A binder for this site on a PemK-like protein faces a mixed chemical problem: exposed aromatic and aliphatic side chains lie among charged residues and backbone groups that need hydrogen-bond partners once water is displaced. The binder here is a nanobody (VHH). All structures and binding outcomes below are predicted by computation, and none is measured.

Target sequence: MIIVDSDVWFAKFPLEEDNSQYISRPVIILNSDRLEVLVIKVTKTAPRTNDKYDIPIIYWQYDNLRFKSTARVAKAILLSSSQLEFKIGSLHPSDFANIEEAFIQFISENG

Starting nanobody: QWQLVESGGGLVQAGGSLRLSCTASGFDISDFYMGWYRQTAGNEREWVALINYGGNATYADSVKGRFTISRDNAKNTVYLQMNSLKPEDTAVYYCTALRDIGDDLYPPYWGQGTPVTVSS

Numbering is sequential along each chain rather than by an antibody scheme. Target residues are marked as such, and all others belong to the binder. Each candidate is made from the template, meaning the best design so far.

## Candidate 1

Q: Asp100 in CDR3 rests on target Pro26, while Ala57 and Asp104 have no steady partner. After p.Ala57Gly + p.Asp100Glu + p.Asp104Leu, does predicted binding go down?

A: Yes, sharply, so the starting design remains the template. No reliable pose emerges, leaving no contacts to explain the loss.

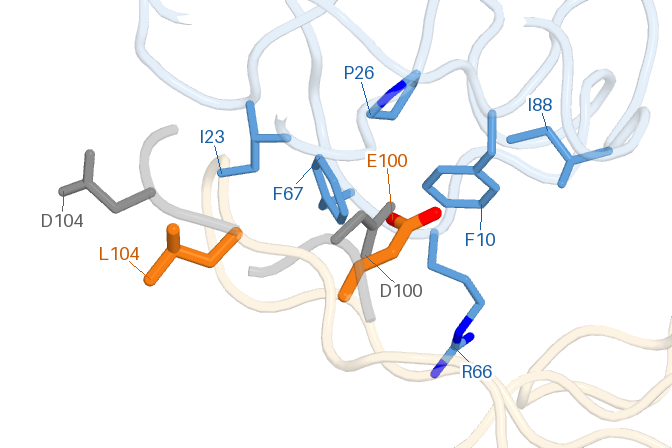
Changes p.Asp100Glu + p.Asp104Leu are shown near target Phe10, Pro26 and Phe67, with old side chains gray, new ones orange and target residues blue. Here and below, any dashes link polar atoms that lie close in one sampled model; the text counts only contacts that most of the models share.

## Candidate 2

Q: In CDR2, Asn52 grazes target Asn64 and Asn56 hydrogen-bonds to it; Asp104 has no steady contact. Does p.Asn52Ser + p.Asn56Gly + p.Asp104Leu improve predicted binding?

A: Yes, greatly, and this becomes the template. Ser52 sits against target Asn64, which Gly56 only brushes, and Leu104 skims target Ile23 and Ser24. Elsewhere, Thr58, Ile101 and Tyr106 gain packing. Smaller CDR2 residues may allow a closer fit, though no change is isolated.

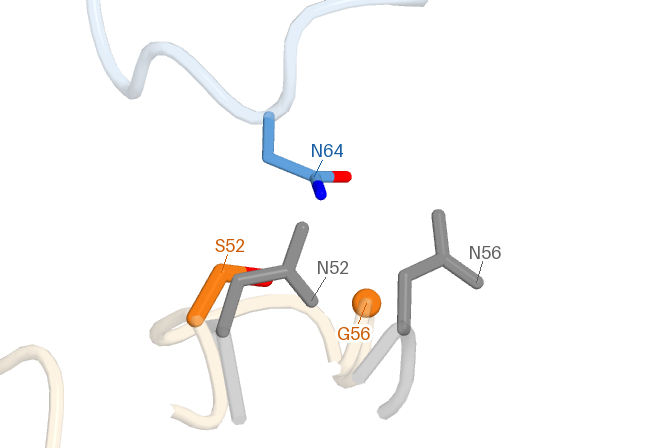
Changes p.Asn52Ser + p.Asn56Gly appear beside target Asn64.

## Candidate 3

Q: Tyr33 touches target Phe10 and hydrogen-bonds to the backbone of target Asn64 and Arg66. Leu105 lightly contacts the region around target Ile23, and Tyr106 pairs backbones with target Tyr22. What does p.Tyr33Arg + p.Leu105Pro + p.Tyr106Trp do to the complex's modelled strength?

A: It weakens it severely, and the template stays. The pose is uncertain, but losing the Tyr33 contacts or constraining CDR3 with proline could be responsible.

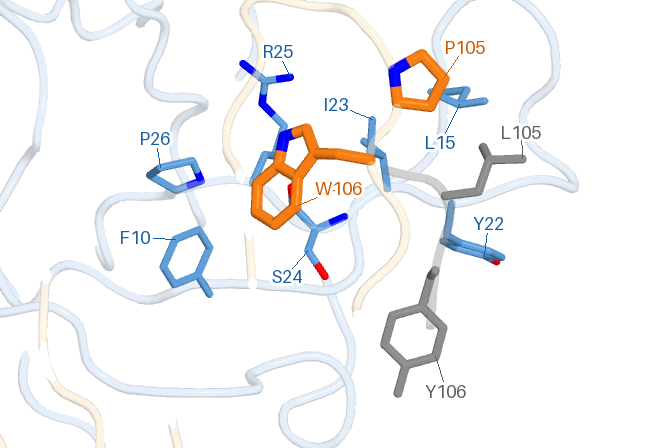
Changes p.Tyr106Trp + p.Leu105Pro are laid onto the template's pose near target Tyr22 and Ile23.

## Candidate 4

Q: Thr58 hydrogen-bonds to the backbone of target Lys87, while Arg99 and Pro108 graze target Ser24. If built, would p.Thr58Tyr + p.Arg99Trp + p.Pro108Lys beat the template?

A: Probably not; it is predicted to fall far short, with no trustworthy pose. Tyrosine may be too bulky to preserve threonine's hydrogen bond, though the other changes could also matter.

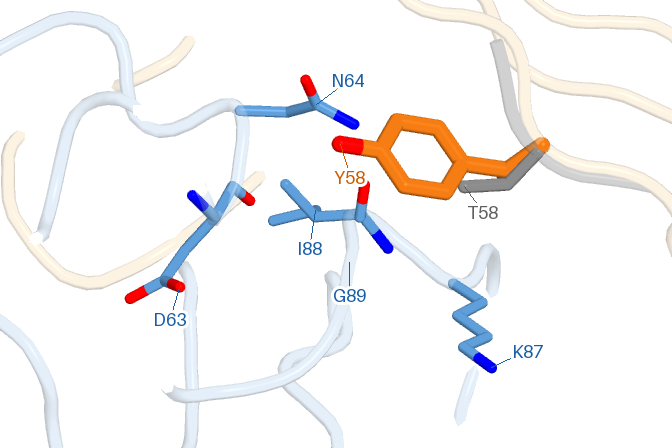
Change p.Thr58Tyr is laid onto the template's pose near target Lys87 and Ile88.

## Candidate 5

Q: Asp31 forms a salt bridge with target Arg66, Leu105 makes only glancing contacts, and Tyr106 lies against target Lys12, Tyr22 and Glu85. Does p.Asp31Ser + p.Leu105Gly + p.Tyr106Glu compromise expected binding?

A: Yes, badly, and it is dropped. The binder cannot be placed reliably, plausibly because a charge pair and an aromatic surface disappear together.

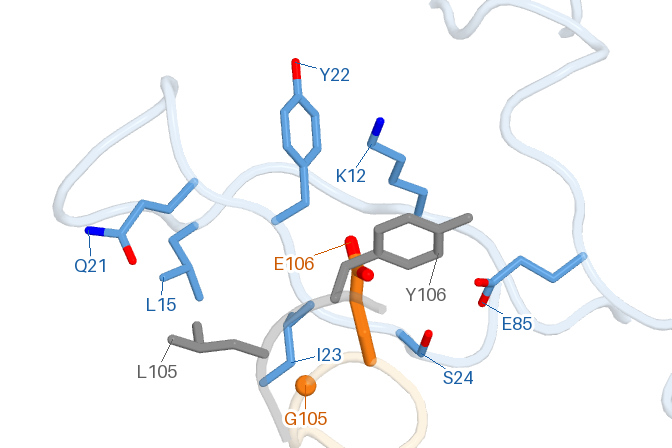
Changes p.Tyr106Glu + p.Leu105Gly are laid onto the template's pose near target Lys12, Tyr22 and Glu85.

## Candidate 6

Q: Asp31, Leu105 and Tyr106 still have those contacts. Which way does predicted binding move with p.Asp31Gly + p.Leu105Phe + p.Tyr106Phe?

A: Downward, so the template holds. Gly31 keeps a backbone hydrogen bond to target Arg66 but has no salt bridge. Phe105 settles on target Tyr22 and Ile23, while Phe106 loses steady contact. The losses apparently outweigh the new packing.

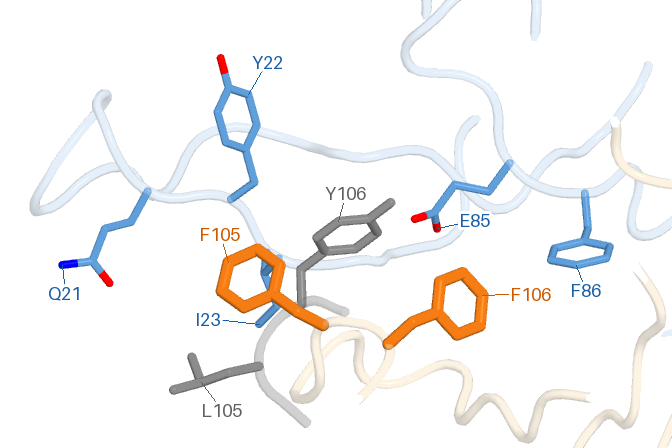
Changes p.Tyr106Phe + p.Leu105Phe appear near target Tyr22 and Ile23, with the template laid onto the new pose.

## Candidate 7

Q: Tyr53 leans on target Arg66, Pro107 has no steady partner, and Pro108 brushes target Ser24 and Glu85. After p.Tyr53Pro + p.Pro107Glu + p.Pro108Val, does computed binding go down?

A: No, it goes up, giving a new template. The changed positions keep much the same contacts, but the pose shifts. Asp103 reaches the backbone of target Lys44, Leu104 meets target Pro26, and Tyr37 packs against target Glu85, while Asp100 and Ile101 lose packing. Removing the CDR3 prolines may let that loop settle differently.

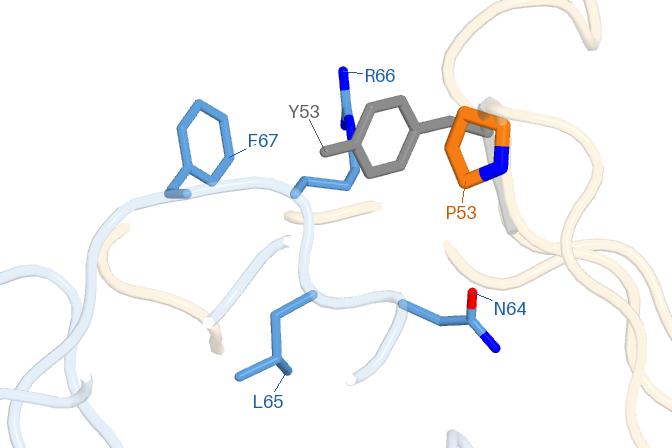
Change p.Tyr53Pro appears beside target Asn64 and Arg66.

## Candidate 8

Q: Pro53 rests on target Arg66. Does the reversion p.Pro53Tyr improve predicted binding?

A: No, it is roughly neutral, and Pro53 stays. Tyr53 adds hydrogen bonds to the backbone of target Leu65 and Arg66 without evident benefit. This suggests that the previous gain comes from position 107, 108 or both.

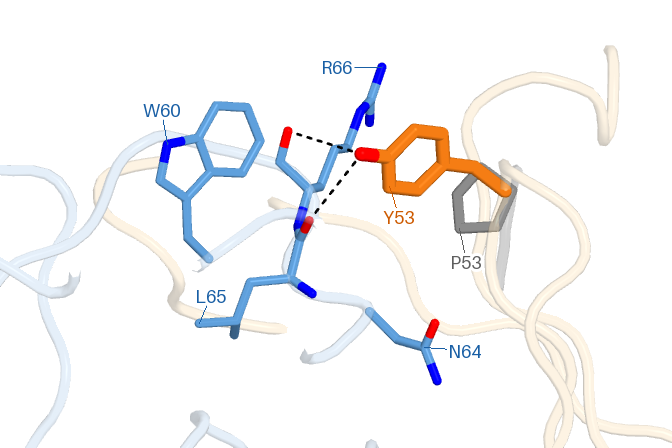
Change p.Pro53Tyr appears beside target Leu65 and Arg66.

## Candidate 9

Q: Gly35 skims target Phe86, Asp103 hydrogen-bonds to target Lys44 and Thr45, and Leu105 lies on target Ile23 and Arg25. What does p.Gly35Leu + p.Asp103Ser + p.Leu105Asp do to the complex's predicted strength?

A: It weakens it greatly and is discarded. Leu35 presses on target Phe86, but Ser103 loses the hydrogen bonds and Asp105 has no steady contact. The pose shifts, separating Tyr33 from target Phe10 and Tyr37 from target Glu85. Added bulk at 35 may pry the surfaces apart.

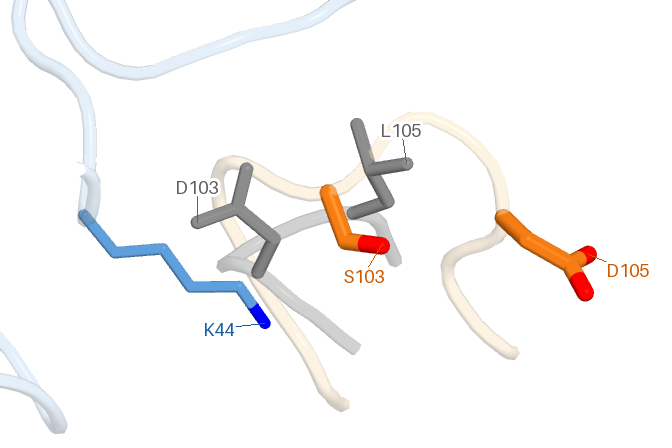
Changes p.Asp103Ser + p.Leu105Asp appear near target Lys44, with the template laid onto the new pose.

## Candidate 10

Q: Leu98 contacts target Phe10 and Phe86, and Leu105 contacts target Ile23 and Arg25. Tyr106 now covers target Phe10, Ser24 and Pro26. Would p.Leu98Val + p.Leu105Asp + p.Tyr106Ser, if built, beat the template?

A: Probably not; its computed binding falls far short. Val98 keeps both partners, but Asp105 retains only target Ile23, and Ser106 only target Ser24. Leu50 and Leu104 also lose packing. The smaller side chains probably leave too much nonpolar surface uncovered.

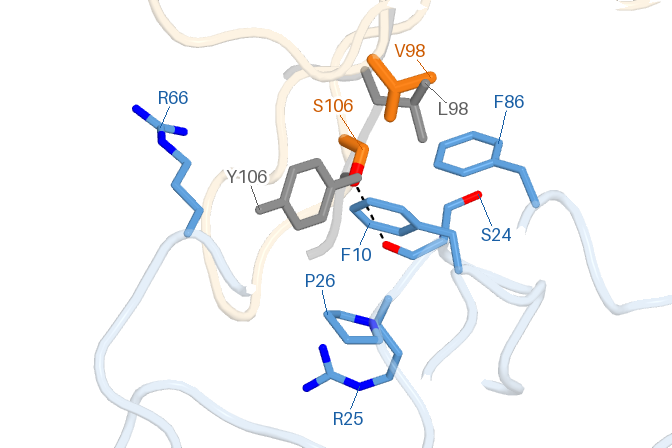
Changes p.Tyr106Ser + p.Leu98Val appear near target Phe10, Ser24 and Phe86.

## Candidate 11

Q: Ile101 grazes target Ile23, Leu104 nestles among target Pro26, Val42, Thr43, Lys44 and Phe67, and Tyr106 spans target Phe10, Ser24 and Pro26. Does p.Ile101Phe + p.Leu104Thr + p.Tyr106Val compromise modelled binding?

A: Yes, severely, so the template stands. Phe101 and Thr104 make only light contacts, and Val106 keeps just target Ser24. Short, branched residues may lack the reach needed at 104 and 106.

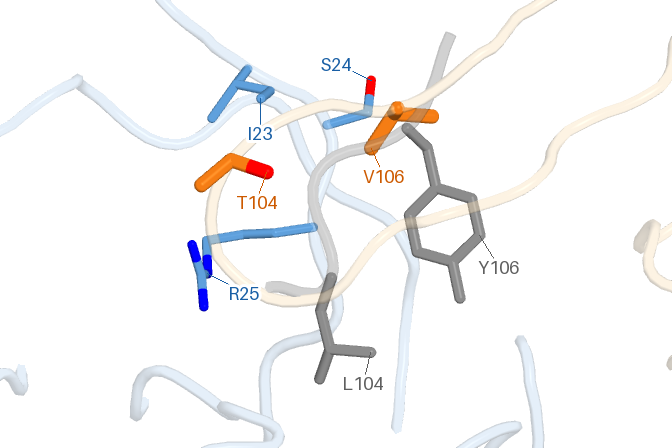
Changes p.Leu104Thr + p.Tyr106Val appear near target Ile23 and Ser24, with the template laid onto the new pose.

## Candidate 12

Q: Ser52 brushes target Asn64, Leu104 occupies the patch around target Pro26, and Leu105 touches target Ile23 and Arg25. Where does expected binding move with p.Ser52Asp + p.Leu104Trp + p.Leu105Tyr?

A: Steeply downward, and nothing is kept. Adjacent large rings may crowd CDR3, but without a dependable pose that remains a guess.

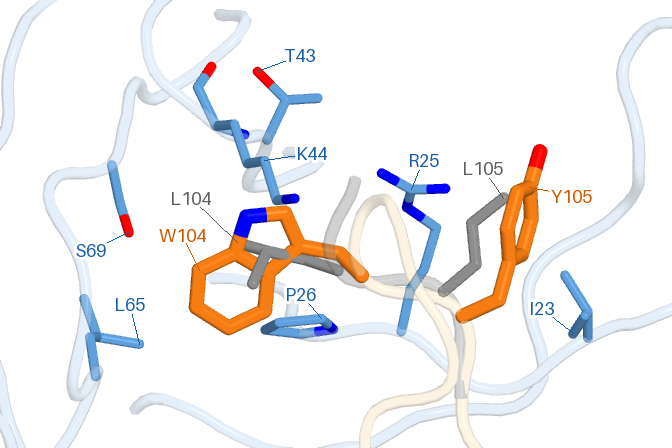
Changes p.Leu104Trp + p.Leu105Tyr appear near target Arg25, Pro26 and Lys44.

## Candidate 13

Q: Leu104 still contacts target Pro26, Val42, Thr43, Lys44 and Phe67. After p.Leu104Asn, does predicted binding go down?

A: No, it stays level, and Leu104 is retained. Asn104, similar in size, keeps much of the packing and hydrogen-bonds to the backbone of target Val42. Fit may matter more here than hydrophobicity.

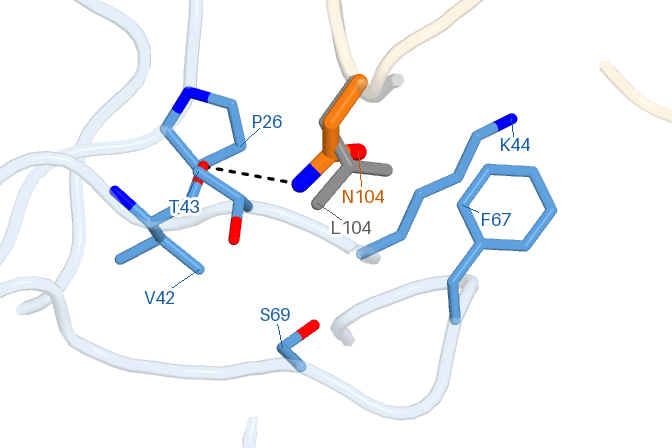
Change p.Leu104Asn appears among target Pro26, Val42, Thr43 and Lys44.

## Candidate 14

Q: Asp31 pairs with target Arg66, Ile101 skims target Ile23, and Tyr106 covers target Phe10 and Pro26 while pairing backbones with target Ser24. Does p.Asp31Glu + p.Ile101Phe + p.Tyr106Met improve computed binding?

A: No, it makes it much worse, and the template stays. Glu31 keeps the salt bridge, and the Phe101 backbone bonds to target Lys44. However, Met106 loses the backbone pairing and target Pro26, and Leu104 sheds much of its packing. CDR3 probably sits less snugly.

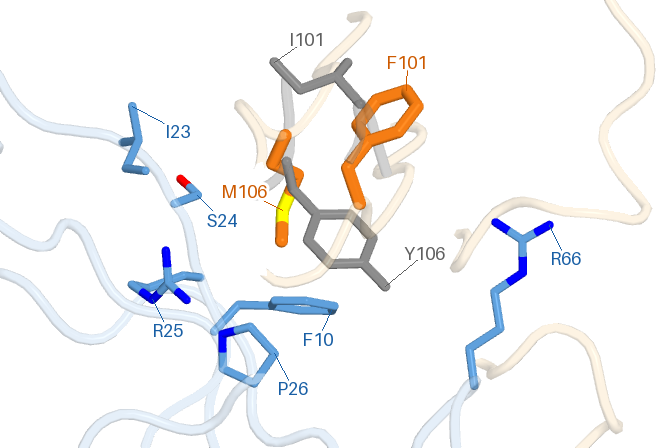
Changes p.Tyr106Met + p.Ile101Phe appear near target Phe10, Ser24 and Pro26.

## Candidate 15

Q: Leu105 lies against target Ile23 and Arg25. What does p.Leu105Glu do to the complex's predicted strength?

A: It strengthens it, and Glu105 enters the template. Glutamate still touches target Ile23 and adds a salt bridge to target Arg25, while Asp100 gains one to target Lys44. Charge combined with reach is the likely reason, since the shorter Asp105 forms no such bridge in candidates 9 and 10, although both carry other changes.

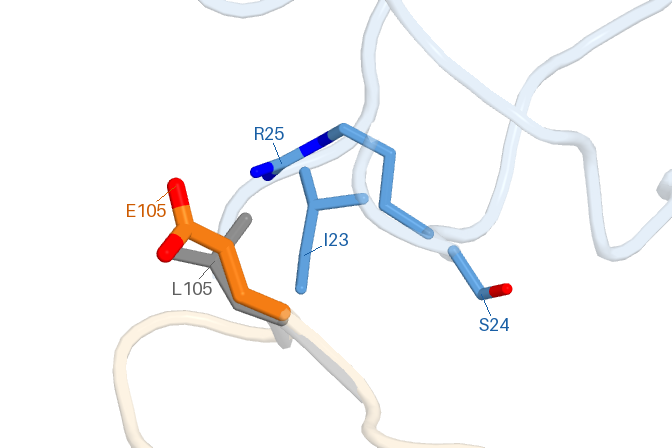
Change p.Leu105Glu appears beside target Ile23, Ser24 and Arg25.

## Candidate 16

Q: Ala57 only grazes target Asn64. If built, would p.Ala57Gly beat the template?

A: Probably not; they are predicted to be even, so Ala57 stays. Gly57 has no steady contact, and the methyl group seems dispensable. With Leu104 also tolerated, suspicion in candidate 1 falls on p.Asp100Glu, though the templates differ.

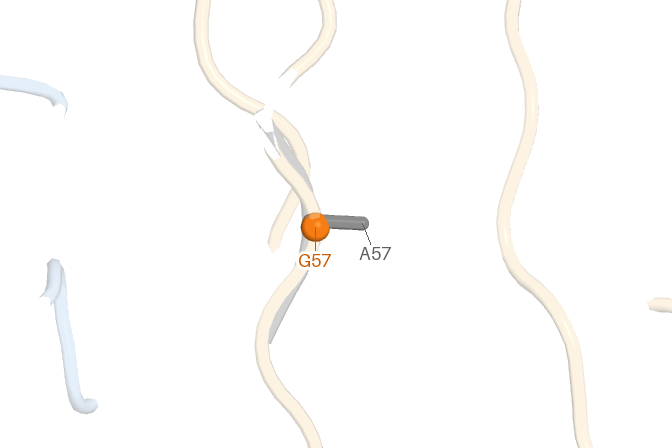
Change p.Ala57Gly is shown with no target residue close enough to draw.

## The resulting design

Candidate 15 is the best overall, with a confidently modelled interface and far better predicted binding than the start. It carries p.Asn52Ser + p.Tyr53Pro + p.Asn56Gly + p.Asp104Leu + p.Leu105Glu + p.Pro107Glu + p.Pro108Val.

Final sequence: QWQLVESGGGLVQAGGSLRLSCTASGFDISDFYMGWYRQTAGNEREWVALISPGGGATYADSVKGRFTISRDNAKNTVYLQMNSLKPEDTAVYYCTALRDIGDLEYEVYWGQGTPVTVSS

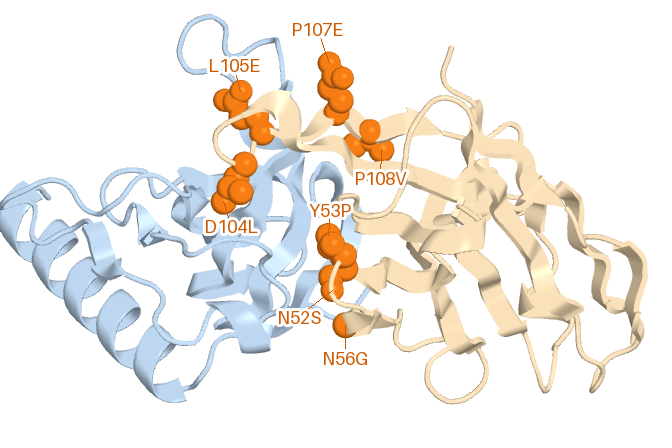
The whole final complex shows the target in pale blue and the binder in pale orange, with side chains that differ from the start as orange spheres.

## What this target wants

The predictions favor an aromatic and aliphatic core, with Tyr33, Tyr37, Trp47, Leu50 and Leu98 covering target Trp9, Phe10, Phe86 and Ile88. Hydrogen bonds from Tyr33, Tyr37, Thr58 and Asp103 engage the target's backbone. Around this core they favor acids facing basic residues: Asp31 with target Arg66, Asp100 with target Lys44, and Glu105 with target Arg25.

In CDR3, they favor a medium-sized leucine or asparagine at 104, tyrosine at 106, and probably replacing the proline pair at 107 and 108. In CDR2, small residues at 52 and 56 accompany a large predicted gain, while 53 and 57 tolerate the single changes tried.

The predictions argue against added bulk at 35 or 58, large rings at both 104 and 105, and loss of Asp31, Tyr33 or Tyr106. These cautions come from combined changes, so each one's individual cost remains uncertain.